The target is a polymerase nucleotidyl transferase domain-containing protein from a Candidatus Woesearchaeota archaeon.

Target sequence: MDRKRIREVKGCLEKGFLRFVETIKKRFDAKVLLFGSRAKGECFEFSDYDVIVISNKFHGIPWHKRISDIVKYWRLNKDLHVLPYTKKEFEKKKTMRTIVQVAAKEGFYL

Starting nanobody, numbered sequentially along the chain: QVQLQESGGGLVQPGGSLRLSCAASGSSGRPYIMGWYRQVPGKERELVATIYSNGYLDFADSARGRFTISRGNAKNTVYLQMNNLKPEDTAVYYCWSFWMSGGAESTWGQGTQVTVSS

Predicted structure:
């Protein structure tokens, strides 16, 4: 990923989103992968935030509880789409024809 | 309060098909996620398939390739099409919805029995 794209993507992200990401990274010892239109540097006012949250702290935690544990920190008046996986789950889904494969190829790590 | 109404369960022979449906009522919005879990007695519920409000899908490995999940034209309705059913698919299937309101709430249906037996 070149330096111009990095600046465009980060410049397109709201401060509240960046605070949310920092909270998730600390709370879950997580990596956060931004994907979708904002990962392409598109600053549309109503664009969704699409993220994969990767954390081994999700091991043994049901999918629905992972979602609720993450979204309780969301404060923006924008749509958030979060896909929470362990590292092992992420690596497996990355090898299949899934949205995870697309995100792994085109996404931006925060 | 949000309520979920499941239907479509039943008895089917191996190799057969069933279509489960779930309708959410009691809210004026679209749920953030709807989907299906299943539970075999003595085990915890496991995810089968989910659909996000924007159309993103996720499937358990056991369901991939045999099951499809779709949203109906009616607001807050989802379907689980189950093809090539196997005895190990026998379970109680629960509809699940998650709402991103201020409290972030998860709601479960009462369950519908699916039995795959010759």
């Amino acid at each position: 990923m070149d330096r111009k794209r990095i600046r465009e993507v980060k410049g397109c992200l709201e401060k509240g989103f960046l605070r949310f990401v920092e909270t998730i990274k600390k709370r879950f010892d997580a990596k956060v992968l931004l994907f979708g239109s904002r990962a392409k540097g598109e600053c549309f006012e109503f664009s969704d935030y699409d993220v994969i949250v990767i954390s081994n702290k999700f091991h043994g935690i049901p999918w629905h509880k992972r979602i609720s544990d993450i979204v309780k920190y969301w404060r923006l008046n924008k749509d958030l789409h979060v896909l929470p996986y362990t590292k092992k789950e992420f690596e497996k889904k990355k090898t299949m024809r899934t949205i995870v494969q697309v995100a792994a190829k085109e996404g931006f790590y925060l | 309060q949000v309520q979920l109404q499941e239907s479509g369960g039943g008895l089917v022979q191996p190799g057969g098909s069933l279509r489960l449906s779930c309708a959410a009522s009691g809210s004026s919005g679209r749920p953030y996620i709807m989907g299906w879990y299943r539970q075999v007695p003595g085990k915890e519920r496991e995810l089968v398939a989910t659909i996000y409000s924007n159309g993103y899908l996720d499937f358990a490995d056991s369901a991939r390739g045999r099951f499809t999940i779709s949203r109906g034209n009616a607001k807050n309705t989802v379907y689980l099409q189950m093809n090539n059913l196997k005895p190990e698919d026998t379970a109680v299937y629960y509809c699940w919805s998650f709402w991103m309101s201020g409290g972030a709430e998860s709601t479960w249906g009462q369950g519908t029995q699916v039995t795959v037996s010759s």

All structures and binding changes here are computed predictions, and none has been measured in the lab.

The first step is Tyr32Phe in CDR1, and under this variant, interaction with the target is predicted to be disfavoured. The binder's tyrosine rests against target Ile67, Leu80 and His81 and hydrogen bonds to the backbone of Leu80 and Val82. Phenylalanine, lacking the hydroxyl, loses those bonds and the Ile67 contact. Binder Ser53 gains a bond to target His81, but that apparently does not compensate. The starting design remains the running best.

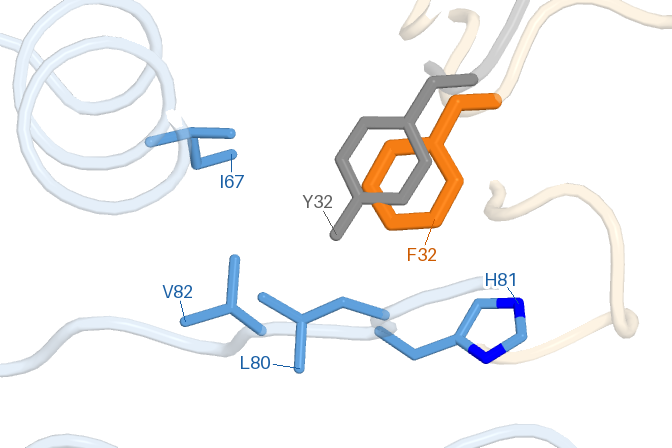
Tyr32Phe beside target Ile67, Leu80, His81 and Val82, with the old side chain gray, the new one orange and target residues blue. Each close-up shows one of several predicted models, with close polar atoms joined by dashes; the discussion ignores those that don't recur across predictions.

Here's what Asn54Thr/Met100Phe does to this binder: it lowers predicted affinity. In CDR2, threonine still touches target His81 but drops asparagine's hydrogen bond to it. In CDR3, phenylalanine keeps methionine's contacts with target Val71 and Trp74 and adds Leu80. Elsewhere, binder Tyr56 lets go of target Asp50, and binder Trp96 of target Trp63. The blame can't be divided between the two replacements, and neither is kept.

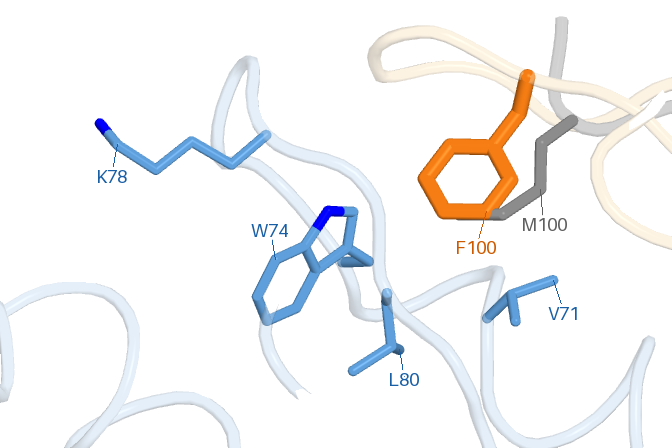
Met100Phe with target Val71, Trp74, Lys78 and Leu80.

Benchmarked against the running best, the Asn54Leu variant ranks lower for predicted binding. Leucine lies against target His81 and Asp48, but it cannot make asparagine's hydrogen bond to the histidine. A greasy side chain is probably a poor match for these polar neighbours, so Asn54 stays.

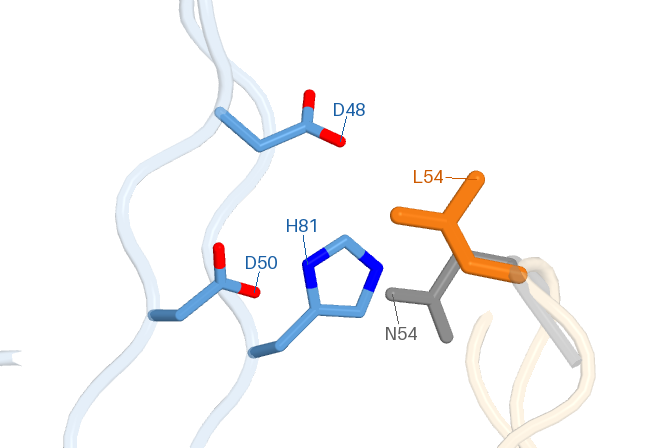
Asn54Leu with target Asp48, Asp50 and His81.

From what the model says, Asp58Ile in CDR2 likely enhances binding. The aspartate has a hydrogen bond to target Tyr85 and a salt bridge to target Lys93. Isoleucine trades both for hydrophobic contact with target Trp63 and Leu83. Meanwhile, the binder's framework Asp61 takes over the pairing with Lys93, although binder Trp96 loses touch with Trp63. Covering a nonpolar patch while a neighbour looks after the lysine is a plausible source of the gain. This becomes the running best.

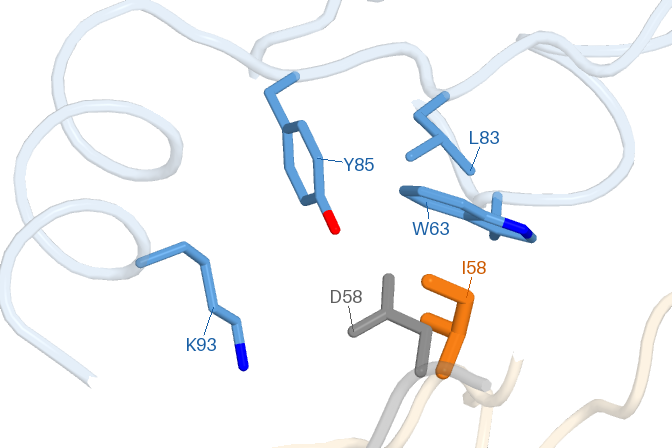
Asp58Ile with target Trp63, Leu83, Tyr85 and Lys93.

Tyr56Leu, also in CDR2, is likely detrimental to binding relative to the running best, according to the prediction. With Ile58 in place, the tyrosine's only steady partner is target Ile99. Leucine keeps that contact and adds target Leu83, so the contacts alone don't explain the drop. Tyr56 is retained.

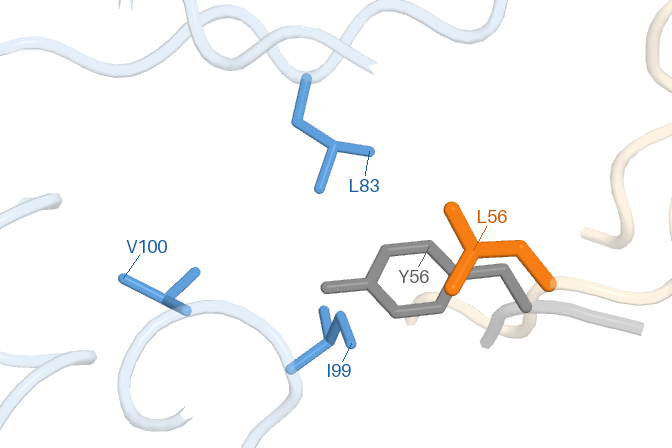
Tyr56Leu with target Leu83, Ile99 and Val100.

With Tyr52Ser, modelled interaction with the target is disfavoured. This CDR2 tyrosine lies across His81 and Leu83 on a target strand and hydrogen bonds to the backbone of Val82 between them. Serine also has a hydroxyl, but it is much shorter and only grazes His81. A new bond from binder Asn54 to target Asp50 evidently can't make up for the lost packing and reach, and the replacement is dropped.

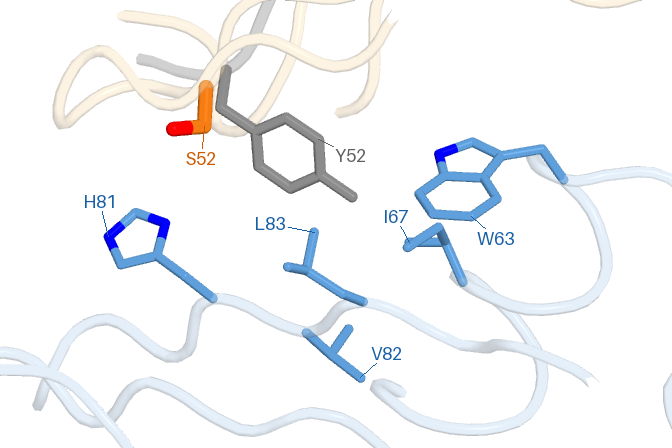
Tyr52Ser with target Trp63, Ile67, His81, Val82 and Leu83.

Here's what Tyr56Asn does: it sharply lowers predicted affinity. Where the tyrosine leans on target Ile99, asparagine finds no lasting contact with the target at all. A small polar side chain seems unable to cover this hydrophobic spot, so the running best is unchanged.

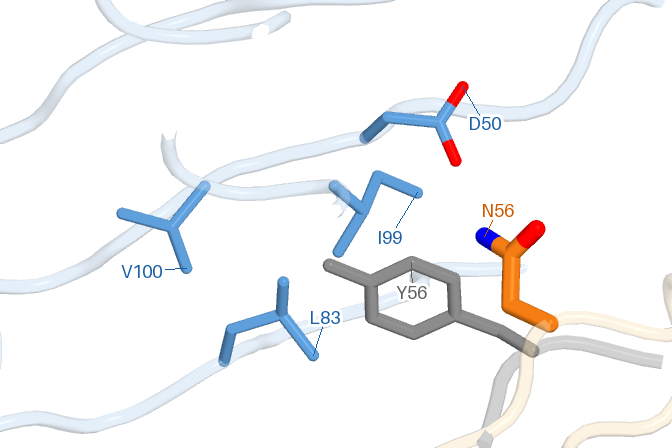
Tyr56Asn with target Asp50, Leu83, Ile99 and Val100.

Set against the running best, the Tyr52Asp variant ranks far lower for computed binding. Like serine, aspartate hardly reaches target His81 and gives up both the Leu83 contact and the bond to the Val82 backbone. The salt bridge from binder Asp61 to target Lys93 goes too. Putting a charge near a largely nonpolar surface may add to the cost of losing the ring. Tyr52 stays.

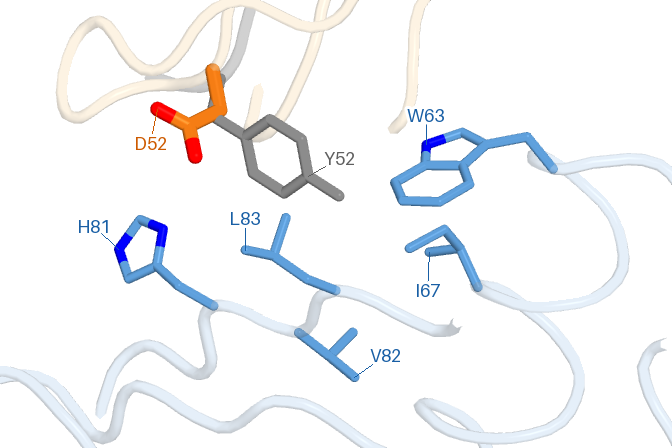
Tyr52Asp with target Trp63, Ile67, His81, Val82 and Leu83.

Going by the model, Asn54Ser likely weakens binding a great deal. In the running best, the asparagine simply rests on target His81, and serine replaces that with a hydrogen bond, which sounds harmless. However, binder Tyr52 loses target Leu83, binder Asp61 loses its salt bridge to target Lys92, and binder Arg64 leaves target Met96. Such scattered losses suggest that the whole pose shifts, and that bonding to His81 is not enough in itself. Serine is not kept.

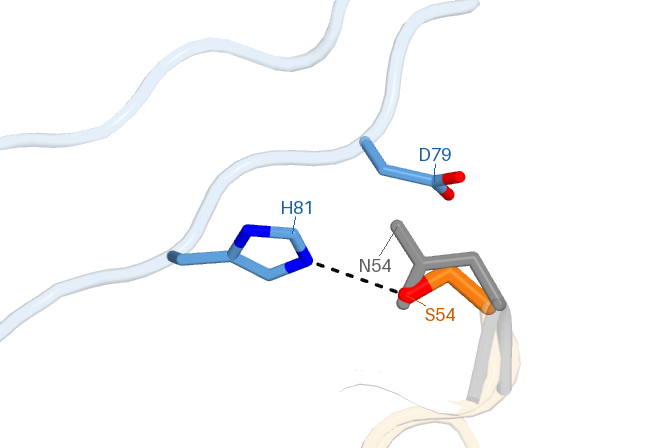
Asn54Ser with target Asp79 and His81, with the old binder laid onto the new pose.

Ser53Thr in CDR2 is predicted to be roughly neutral for binding relative to the running best. Both side chains just brush target His81, so the extra methyl group appears to have little to gain or disturb. The serine remains.

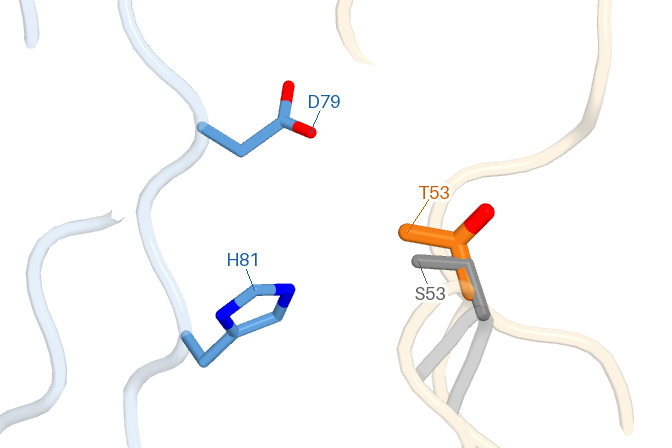
Ser53Thr with target Asp79 and His81.

Under the Tyr56Ile variant, predicted interaction with the target is essentially unaffected. Isoleucine sits against target Phe35 instead of Ile99, while binder Phe98 loses contact with target Ser68. One hydrophobic contact may be standing in for another, though it is unclear why leucine does not manage the same. With no gain, the running best keeps its tyrosine.

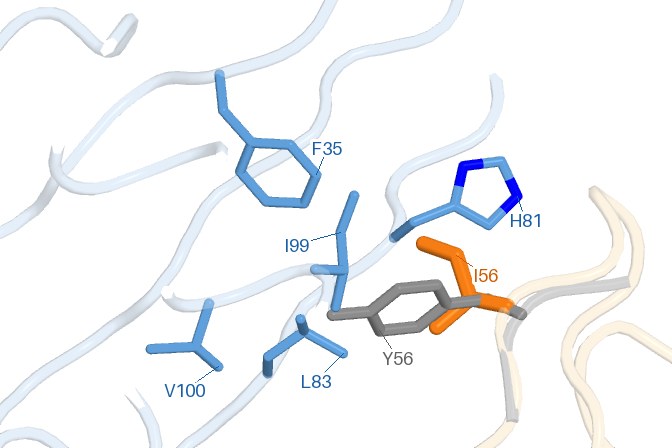
Tyr56Ile with target Phe35, His81, Leu83, Ile99 and Val100.

Here's what Tyr32Gln/Ser53Lys does to this binder: it raises predicted affinity. Unlike in the starting design, Tyr32 has no stable hold on the target in the running best. Glutamine touches target Asp79 and hydrogen bonds to His81 and the Leu80 backbone. Lysine, far longer than the serine that skims His81, lies against Asp79 and forms a salt bridge with it. Binder Asn54 also gains a bond to target Asp50 and binder Met100 reaches target Leu80, while binder Phe98 loses target Ser68. Both replacements look well suited to this polar edge, but their contributions can't be separated. The pair joins Ile58 in the running best.

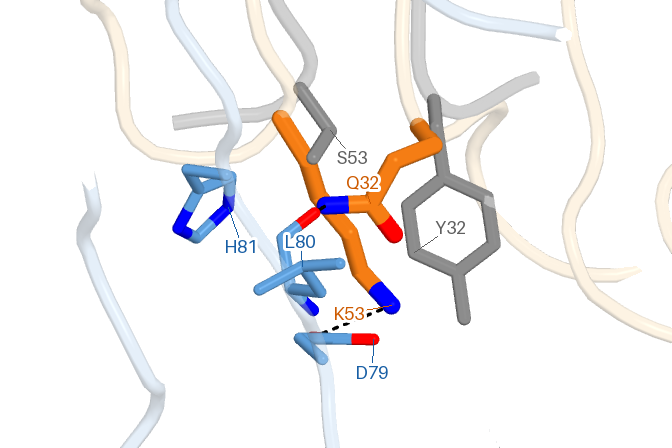
Tyr32Gln/Ser53Lys with target Asp79, Leu80 and His81.

Compared with that running best, the Gln32Pro variant ranks lower for modelled binding. Proline still touches target Asp79 but cannot form glutamine's hydrogen bonds to Leu80 and His81. The surroundings shift as well: binder Lys53 gains a salt bridge to target Asp48 but no longer lies against Asp79, binder Tyr56 loses its bond to target Asp50 and its contact with His81, and binder Arg64 comes close to the like charge of target Lys93. Together with the phenylalanine result, this suggests that position 32 benefits from hydrogen bonding to the strand. Gln32 stays.

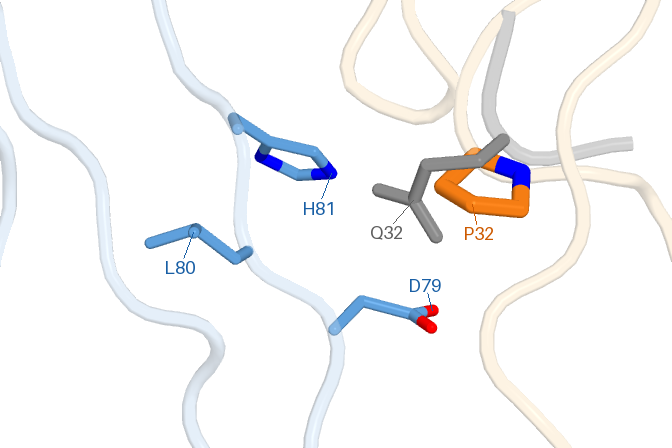
Gln32Pro with target Asp79, Leu80 and His81.

From what the model says, Ser106Asn in CDR3 likely enhances binding. Serine makes no consistent target contact, whereas the longer asparagine reaches His64 on a target helix. Other contacts along that helix return too: binder Tyr37 hydrogen bonds to His64, binder Trp96 meets Trp63, and binder Phe98 meets Ser68. The replacement may help seat this whole face of the nanobody, and it is carried into the running best.

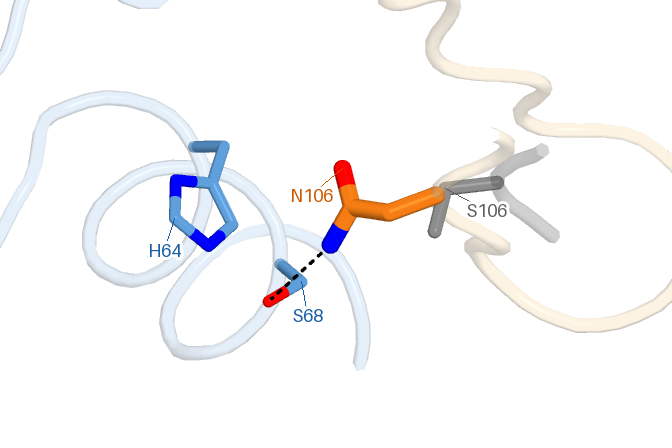
Ser106Asn with target His64 and Ser68.

Tyr56His is likely about neutral for predicted binding, relative to the running best. In this background the tyrosine touches target Phe35, Asp50, His81 and Ile99 and hydrogen bonds to Asp50. Histidine keeps the Phe35 and Ile99 contacts and the hydrogen bond, which may be why the smaller ring suffices. It offers no advantage, so it is not adopted.

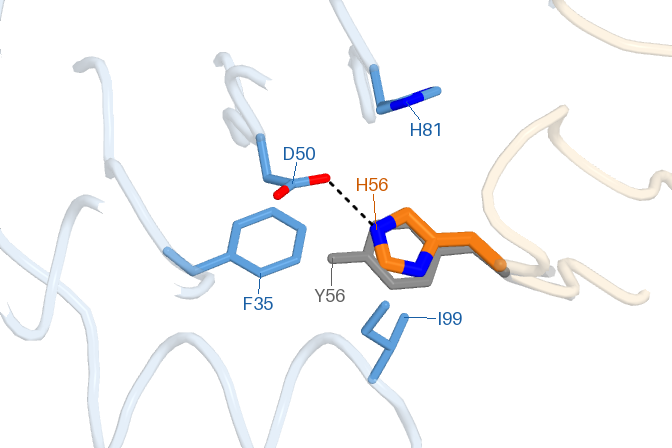
Tyr56His with target Phe35, Asp50, His81 and Ile99.

Under the Tyr52Phe/Asn54His variant, computed interaction with the target is strongly disfavoured. Phenylalanine still covers target His81 and Leu83 but lacks the tyrosine's hydrogen bonds to Trp63 and the Val82 backbone. Histidine stays against His81 but hydrogen bonds to target Asp48 instead. Binder Gln32 gains contact with target Asp79, while binder Lys53 stops lying against it. The missing hydroxyl is a reasonable suspect, but other replacements at position 54 also fare badly, so either could be responsible. Neither is kept.

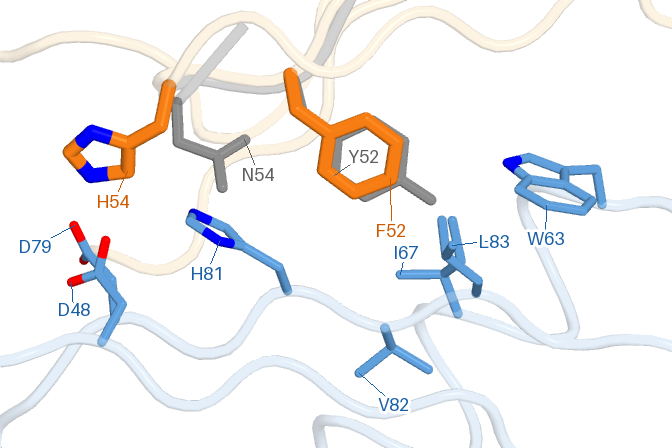
Tyr52Phe/Asn54His with target Asp48, Trp63, Ile67, Asp79, His81, Val82 and Leu83.

The best design overall is therefore Tyr32Gln/Ser53Lys/Asp58Ile/Ser106Asn. It ranks far above the start for predicted binding, and its interface is modelled with confidence.

Final sequence: QVQLQESGGGLVQPGGSLRLSCAASGSSGRPQIMGWYRQVPGKERELVATIYKNGYLIFADSARGRFTISRGNAKNTVYLQMNNLKPEDTAVYYCWSFWMSGGAENTWGQGTQVTVSS

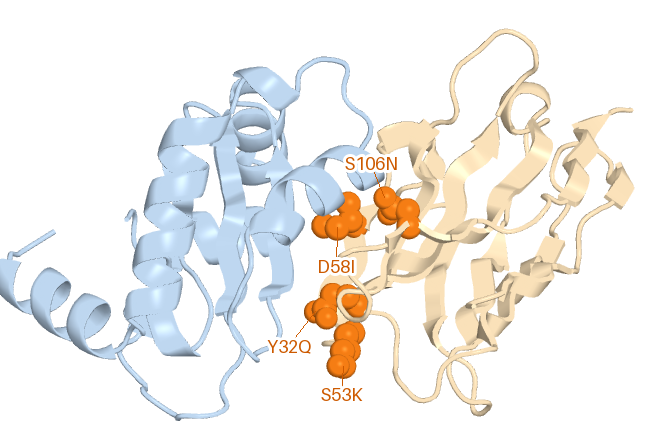
The final complex, with the target pale blue, the binder pale orange and side chains that differ from the start as orange spheres.

What the predictions favour against this target is a binder that holds both the strand from Leu80 to Leu83 and the helix from Trp63 to Val71. Along the strand, they favour tyrosine at binder position 52, for its ring and probably its hydroxyl, and asparagine at 54 beside target His81. Glutamine at 32 and lysine at 53 work as a pair, supplying hydrogen bonds to the strand and a positive charge for target Asp79.

Binder position 58 does better with hydrophobic isoleucine against target Trp63 and Leu83, leaving binder Asp61 to pair with target Lys92 and Lys93. Position 56 accepts tyrosine, histidine or isoleucine, each touching target Phe35 or Ile99. On the helix, asparagine at binder position 106 is favoured for reaching target His64. Binder Tyr37, Trp96, Phe98 and Trp108 also line that helix, though they are never varied here.

The choices predicted to cost binding are small polar or acidic side chains at binder position 52, leucine or serine at 54, asparagine or leucine at 56, and side chains that cannot hydrogen bond at 32.